Designing a minibinder against a DMP19 domain protein

An asparagine at the end of a target helix sat in the middle of this binding site, offering hydrogen bonds through both its side-chain amide and its backbone. The target was a DNA mimic protein DMP19 C-terminal domain-containing protein from Bacteroidota, possibly a single domain of it, and the binder was an 85-residue helical minibinder. All structures and binding outcomes here were computed, not measured.

Target sequence: MEFLPIIEKDKFEGQSDKDWDFIYTILEPYQHAIDEVEDENVILDQLCDDQHTLLIYDALYGQVTNGGFLQLIHNGYGPFVFDPVFIEDLERWSLNATAELLKEANVIYLNHKDYLEEERDLREFSALCKHFKEFEPFDDLFYEMMEDEVSRFRKYIEDHIAEFAKIV

Starting binder: MSVAEEILEVAERLSKEEKQRLLGYLGTSGVHHTDDDELAEKIIDFVEENVDSVDDEVIEKFAELMKELDNKPVRVAIYDFARRR

Structure prediction before any mutation:
């Protein structure tokens, strides 16, 4: 079974020049479909490899930009983002800088995985942020390069649009 | 537009549950993106006191608190929440 959203062409009209305006237009039906089911795997199991890469990159971007790699790991995304298959997919999408960043950050993740993945409330998370500084260089680098990398991400989606949506 | 105005604009169309997620999401963003320990404590205290009972007044007070954090990462987080929700 295959999930492929239908998006009307006029949904892309009137947008700003921001890459994320385009990307969120593609993502919206995925997010909607996932929100409509009790078990997200009902939707996720219908996705092709590139559709998985789309969703995992969105999670990577949203988590790191919101609360850094510490937040990403705290919220359970470490196994998906640091997965060698995802990193290889980023290289295939020409996001080589992001792929290299993740390979290096993964060393820290694997060394501290159990500690970083402990459940924490906001106060405990804040305390972790104050004393676990090993991801700060990677957070900073992510912010520095994110606009260029997002443009490459968008370009891949545009060049392979039929894999992500049927435009009508 | 200020951080406060952006937060209020995003929250205008949100359900109660979405307002709770916005408070938690931007609370985390604020804590992560500030070096001001006093401001971080204010954000934590505010989120802990209000997360179970978020209404428009809570969001207005939160937006006012977040005015002290007018930086690019927080603005990115607001935009991202608005589109991803």
């Amino acid at each position: 079974m295959e999930f492929l959203p239908i998006i009307e062409k006029d949904k892309f009209e009137g947008q700003s020049d921001k890459d994320w305006d385009f990307i969120y237009t593609i993502l919206e039906p995925y997010q909607h479909a996932i929100d409509e089911v009790e078990d997200e795997n009902v939707i996720l199991d219908q996705l092709c490899d590139d559709q998985h890469t789309l969703l995992i990159y969105d999670a990577l971007y949203g988590q790191v930009t919101n609360g850094g790699f510490l937040q990403l790991i705290h919220n359970g995304y470490g196994p998906f983002v640091f997965d060698p298959v995802f990193i290889e997919d980023l290289e295939r999408w020409s996001l080589n800088a992001t792929a290299e960043l993740l390979k290096e950050a993964n060393v820290i993740y694997l060394n501290h995985k159990d500690y970083l993945e402990e459940e924490r409330d906001l106060r405990e998370f804040s305390a972790l942020c104050k004393h676990f500084k090993e991801f700060e260089p990677f957070d900073d680098l992510f912010y520095e390069m994110m606009e260029d990398e997002v443009s490459r991400f968008r370009k891949y989606i545009e060049d392979h649009i039929a894999e992500f949506a049927k435009i009508v | 537009m200020s951080v406060a105005e952006e937060i209020l604009e995003v929250a205008e169309r949100l359900s109660k549950e979405e307002k709770q997620r916005l408070l938690g999401y931007l609370g985390t963003s604020g804590v992560h993106h500030t070096d001001d320990d006093e401001l971080a404590e204010k954000i934590i205290d505010f989120v802990e006191e209000n997360v179970d009972s978020v209404d428009d007044e809570v969001i207005e007070k939160f937006a006012e608190l977040m005015k002290e954090l007018d930086n690019k990462p927080v603005r990115v987080a607001i935009y991202d929440f608005a589109r991803r929700r």

That asparagine, Asn66, met the binder's helix 2. Binder helix 3 lay against target Leu122, Arg123 and Ser126, while helix 5 ran from target Tyr143 past Thr65 to Tyr24 and Asp58. In each round, a script made substitutions in the best binder so far, called the reference, and the variant was compared with it.

In round 1, p.His32Ala in helix 2 was predicted to bind better. The histidine had rested on target Gly67 and Gly68 and hydrogen-bonded to the Gly67 backbone; alanine kept only the packing on Gly67. Binder Tyr25 and His33 also lost hydrogen bonds, so the contacts did not explain the gain, although a small side chain may have fitted more easily against this glycine loop. The variant became the reference.

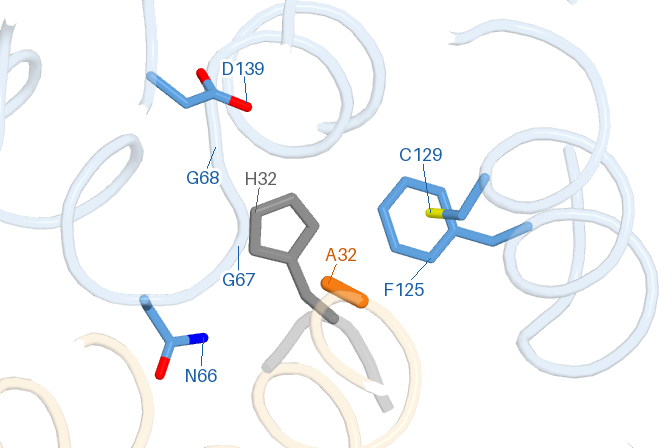
The p.His32Ala site with target Asn66, Gly67 and Gly68, showing the old side chain in gray, the new one in orange and target residues in blue. In every panel, a dashed line is a polar contact in that particular model; the text counts only contacts that most of the models share.

Round 2 combined p.Asp36Asn, p.Ile44Glu and p.Lys72Arg, and predicted binding was greatly reduced. In helix 3, Ile44 had packed against target Leu122 and Arg123. Glutamate paired with Arg123 and hydrogen-bonded to target Ser126, but left Leu122, and binder Glu41 lost its own salt bridge to Arg123. Loop position 36 stayed off the target, while Arg72 touched target Tyr143 without the lysine's hydrogen bond. Uncovering the leucine was a plausible cost, though not an isolated one.

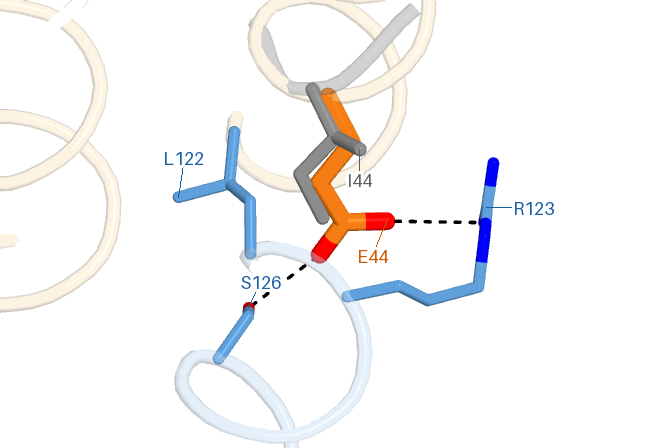
Substitution p.Ile44Glu beside target Leu122, Arg123 and Ser126.

With p.Ser29Ala, round 3 gave what was expected to be a weaker binder. Both side chains lay against target Asn66 from helix 2, but only serine could hydrogen-bond to its backbone. New packing by binder Ala77 and Arg84 apparently did not make up for the missing hydroxyl, and Ser29 was kept.

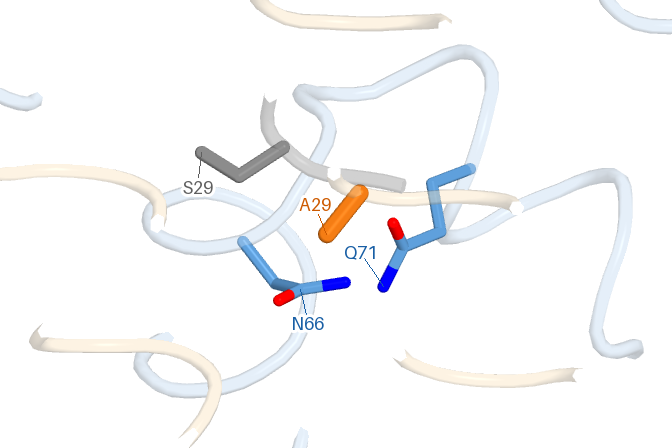
Substitution p.Ser29Ala with target Asn66 and Gln71.

Round 4 introduced p.Leu22Tyr, p.Ile59Met and p.Ala77Ser, leaving predicted binding essentially unchanged. Positions 22 and 59 had no lasting target contact before or after, and Ser77 lost the alanine's faint touch on target Thr65 and Asn66. The binder shifted, gaining helix 2 contacts with target Asn66, Gln71 and Leu122 while shedding helix 5 packing on Tyr143 and Thr65. These changes may have cancelled out, and the reference stood.

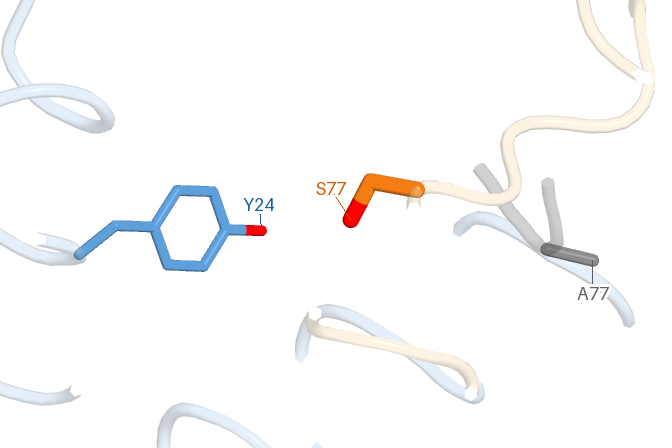
Substitution p.Ala77Ser with target Tyr24, the old binder superimposed on the new pose.

In round 5, p.Ile78Val, p.Tyr79Glu and p.Asp80Asn, all in helix 5, were together expected to enhance affinity greatly. Asp80 had only grazed the target, whereas Asn80 hydrogen-bonded to target Thr65, and binder Ala77 settled against Asn66. Glu79 gave up the tyrosine's packing on target Lys18, and position 78 remained out of contact. An amide can donate a hydrogen bond and is cheaper to bury than a carboxylate, which offered one explanation, but the credit could not be divided. All three were carried forward.

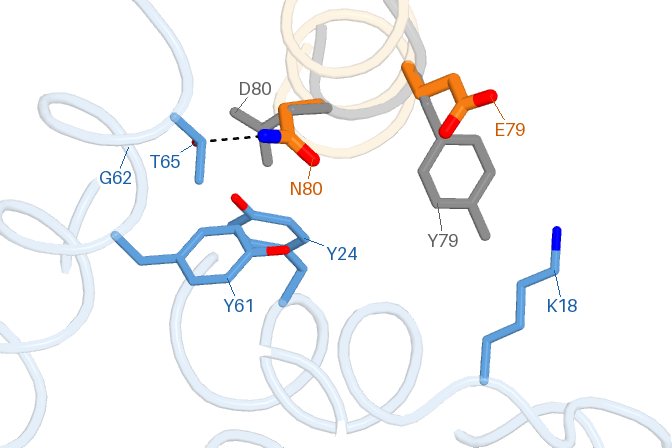
Substitutions p.Asp80Asn and p.Tyr79Glu with target Lys18, Tyr24, Tyr61, Gly62 and Thr65.

Round 6 tried p.Ala40Phe in helix 3, and the modelled interface deteriorated sharply. Alanine had just reached target Ser126 and Lys130. The ring packed against both, but the hydrogen bond from the binder's Thr34 backbone to Lys130 disappeared. A bulky hydrophobic group probably crowded this polar patch, so added contact brought no benefit.

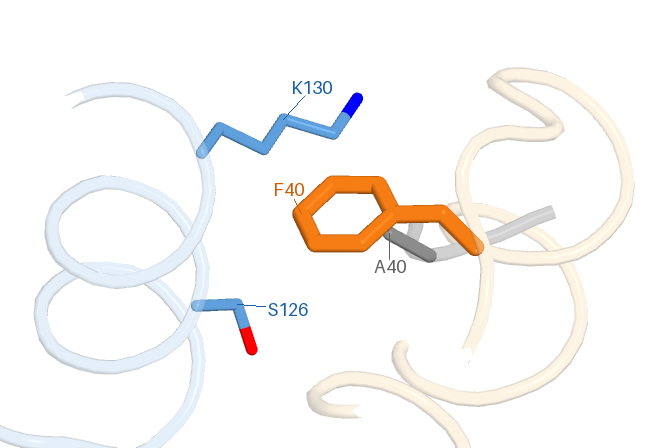
Substitution p.Ala40Phe beside target Ser126 and Lys130.

The round 7 variant, carrying p.Ile44Asp, p.Pro73Met and p.Arg83Asp, was predicted to bind far worse. It could not be placed reliably on the target, so its contacts were unknown. In the reference, Ile44 covered target Leu122 and Arg123, Pro73 lay on Tyr143, and Arg83 lay on Tyr24, close to the like charge of Lys18. Disturbing these separate packing sites at once may have been too much.

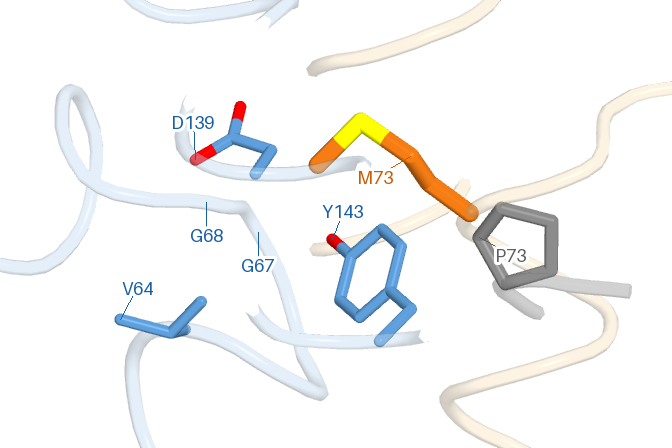
Substitution p.Pro73Met with target Val64, Gly67, Gly68, Asp139 and Tyr143.

Round 8 brought p.Asp36Met, p.Ala40Glu and p.Glu41Pro, a set expected to reduce affinity severely. No trustworthy pose emerged. Asp36 and Ala40 had only skimmed the target near Lys130, but Glu41 had formed a salt bridge with target Arg123. Proline removed that charge and, lacking a backbone amide hydrogen, may also have distorted helix 3, though its share of the loss was unknown.

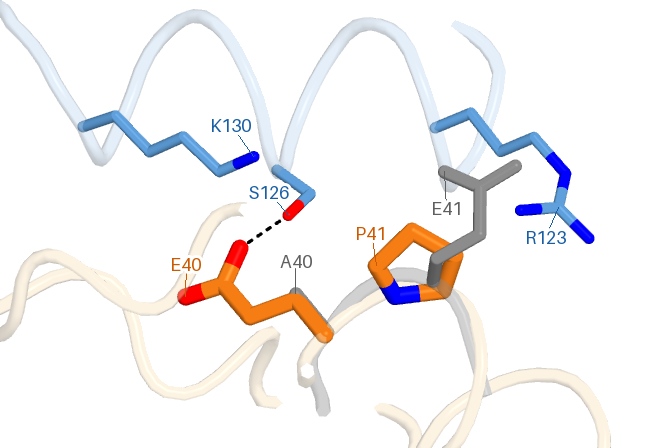
Substitutions p.Ala40Glu and p.Glu41Pro with target Arg123, Ser126 and Lys130.

In round 9, p.Leu26Ser alone yielded what was expected to be a much weaker binder. Leu26, in helix 2, had made no persistent contact with the target, yet the variant had no well-defined binding position. Interface contacts could not account for this. The leucine may have supported the binder's own core, where a small polar residue would serve poorly.

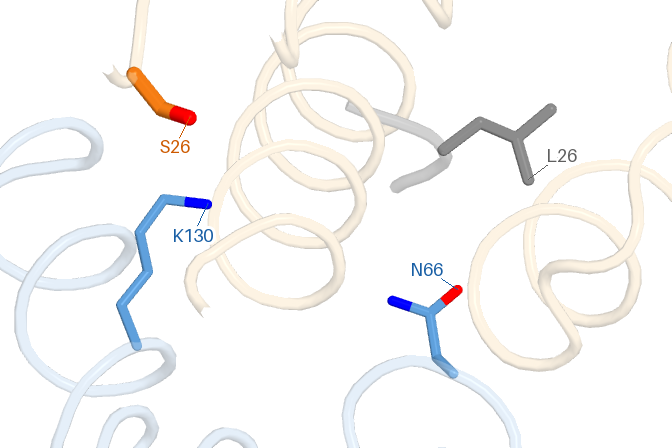
Substitution p.Leu26Ser with target Asn66 and Lys130, the variant overlaid on the reference pose.

Round 10 made p.Ala32Glu, p.Ala40Gly and p.Arg83Tyr, and predicted binding was strongly reduced. The pose was too uncertain to read. Glutamate put bulk and charge where Ala32 had met target Gly67, glycine may have loosened helix 3, and tyrosine replaced the arginine lying on target Tyr24. Any of these could have contributed.

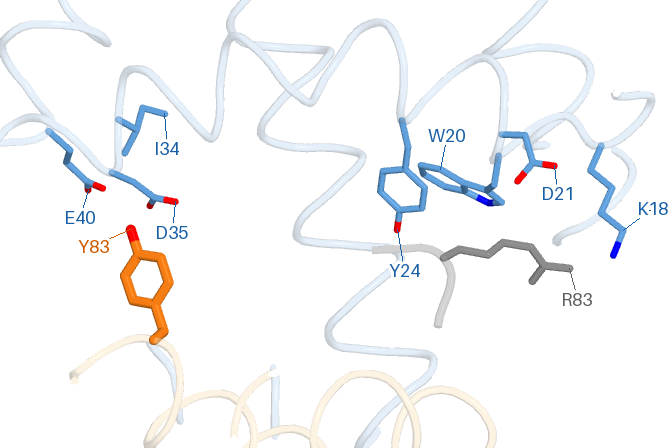
Substitution p.Arg83Tyr with target Lys18, Trp20, Asp21 and Tyr24, the variant overlaid on the reference pose.

After p.Ala32Thr, p.Asp45Glu and p.Arg84Leu in round 11, the modelled interface deteriorated greatly. Thr32 still touched target Gly67, but Glu45, despite keeping the charge, lost the aspartate's salt bridge to target Arg123. Leu84 retained packing on target Tyr24 without the arginine's hydrogen bond to it or its salt bridge to Asp58. Binder Thr34 and Asp35 also let go of target Lys130 and Lys133, and Val76 left Tyr143. The loss of polar pairings across the site was the likeliest cause.

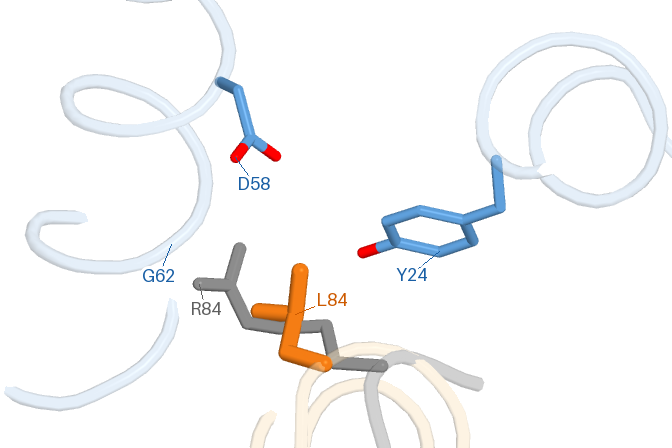
Substitution p.Arg84Leu beside target Tyr24, Asp58 and Gly62.

Round 12 joined p.Val31Pro, p.Pro73Ile and p.Val76Thr in a design predicted to bind much worse. No dependable complex was obtained. Val31 had packed against target Phe125 and Ser126, Pro73 against Tyr143, and Val76 against Thr65, Tyr143 and Met146. Proline could have strained helix 2, while the other substitutions altered the shape and polarity of a largely hydrophobic contact.

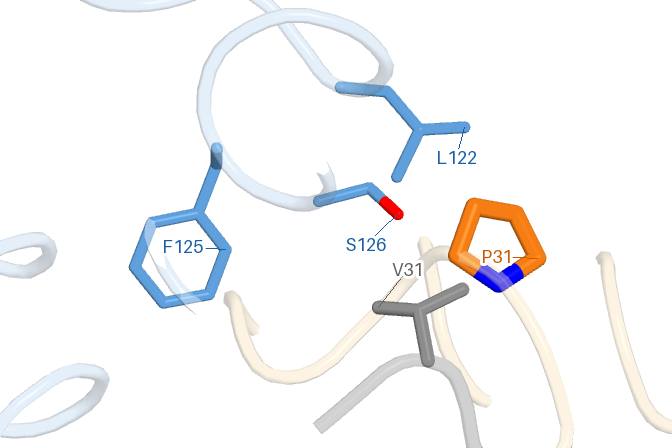
Substitution p.Val31Pro with target Leu122, Phe125 and Ser126.

In round 13, p.Ala77Arg was expected to reduce affinity by a large margin. Where alanine had simply rested on target Asn66, arginine packed against and hydrogen-bonded to both Thr65 and Asn66. Other contacts rearranged: binder Asn80 and Arg83 gained polar partners, but Val76 left target Tyr143, Arg84 no longer packed on Tyr24, and Thr34 lost Lys130. Fitting in a long, charged side chain seemingly cost more than its bonds returned. The round 5 design remained the reference.

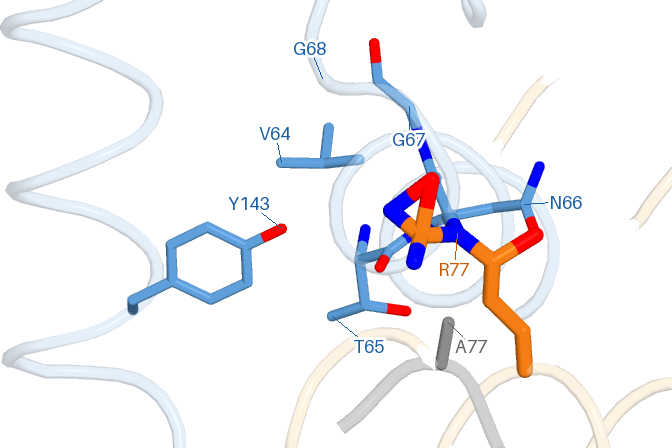
Substitution p.Ala77Arg with target Thr65, Asn66, Gly67 and Tyr143.

Round 14 combined p.Ile44Val, p.Lys72Gly and p.Ala77Ser, and predicted binding was improved. Val44 preserved the packing on target Leu122 and Arg123, and position 72 was out of contact before and after. Ser77 hydrogen-bonded to the target's Thr65 backbone and to Asn66 with little added bulk. Binder Arg83 gained a salt bridge to target Asp21, although Glu48 approached the like-charged Asp121 and Thr34 lost Lys130. Serine had made no such bonds in round 4, so any benefit from it probably depended on its surroundings. All three substitutions entered the reference.

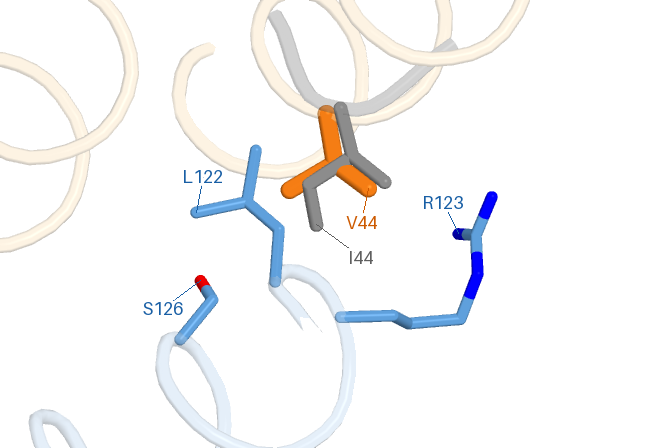
Substitution p.Ile44Val beside target Leu122, Arg123 and Ser126.

With p.Asp37Gly, p.Ala40Val and p.Asn80Asp, the round 15 variant was expected to be a far weaker binder. Asp37 had lain against target Lys130, Ala40 had brushed the same patch, and Asn80 had hydrogen-bonded to Thr65; none of the replacements held a target contact. The binder moved, and its His33 and Arg83 lost their respective holds on target Asn66 and Tyr24. This agreed with round 5 in suggesting a preference for the amide at position 80, again without isolating it.

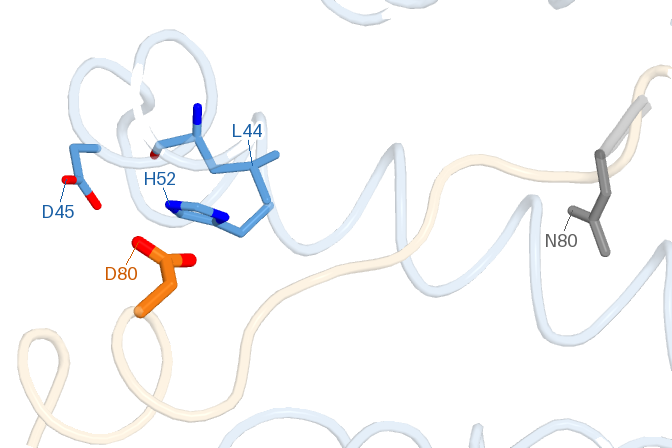
Substitution p.Asn80Asp with target Leu44, Asp45 and His52, the old binder superimposed on the new pose.

The best design overall was that of round 14, carrying p.His32Ala, p.Ile44Val, p.Lys72Gly, p.Ala77Ser, p.Ile78Val, p.Tyr79Glu and p.Asp80Asn. It had a confidently modelled interface and was predicted to bind far better than the starting binder.

Final binder: MSVAEEILEVAERLSKEEKQRLLGYLGTSGVAHTDDDELAEKIVDFVEENVDSVDDEVIEKFAELMKELDNGPVRVSVENFARRR

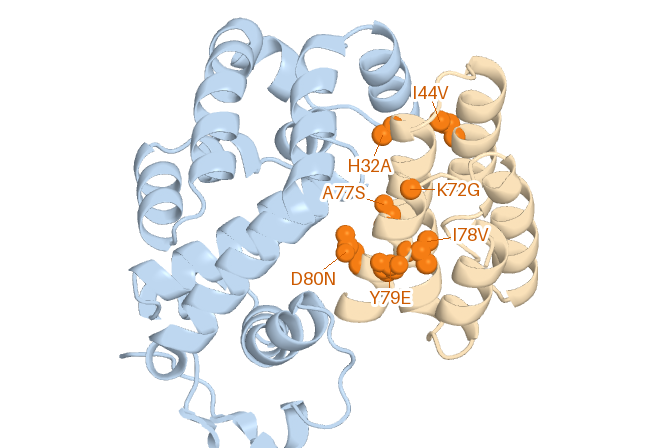
The whole final complex, with the target in pale blue, the binder in pale orange and side chains that differ from the start as orange spheres.

Around target Thr65, Asn66 and Gly67, the predictions favored compact, neutral side chains. Single substitutions supported serine at binder position 29 and alanine at 32, while the hydrogen-bonding Ser77 and Asn80 were supported only in combinations. Nonpolar packing flanked this center, with binder Val31 on target Phe125, Val44 and Val47 on Leu122, and Pro73 on Tyr143. Farther out, the favored design matched charges: binder Glu41, Asp45 and Glu48 surrounded target Arg123, and binder Arg83 and Arg84 lay on Tyr24 while pairing with Asp21 and Asp58, respectively.

The predictions most clearly disfavored a large side chain at binder position 40 or 77, and serine in place of Leu26 behind the interface. With less certainty, since these changes came in groups, they argued against acids at 44 or 80, new prolines in helices 2 and 3, and the loss of Arg84. Overall they favored side chains small enough to add a contact while leaving the neighboring packing and charge pairs largely in place.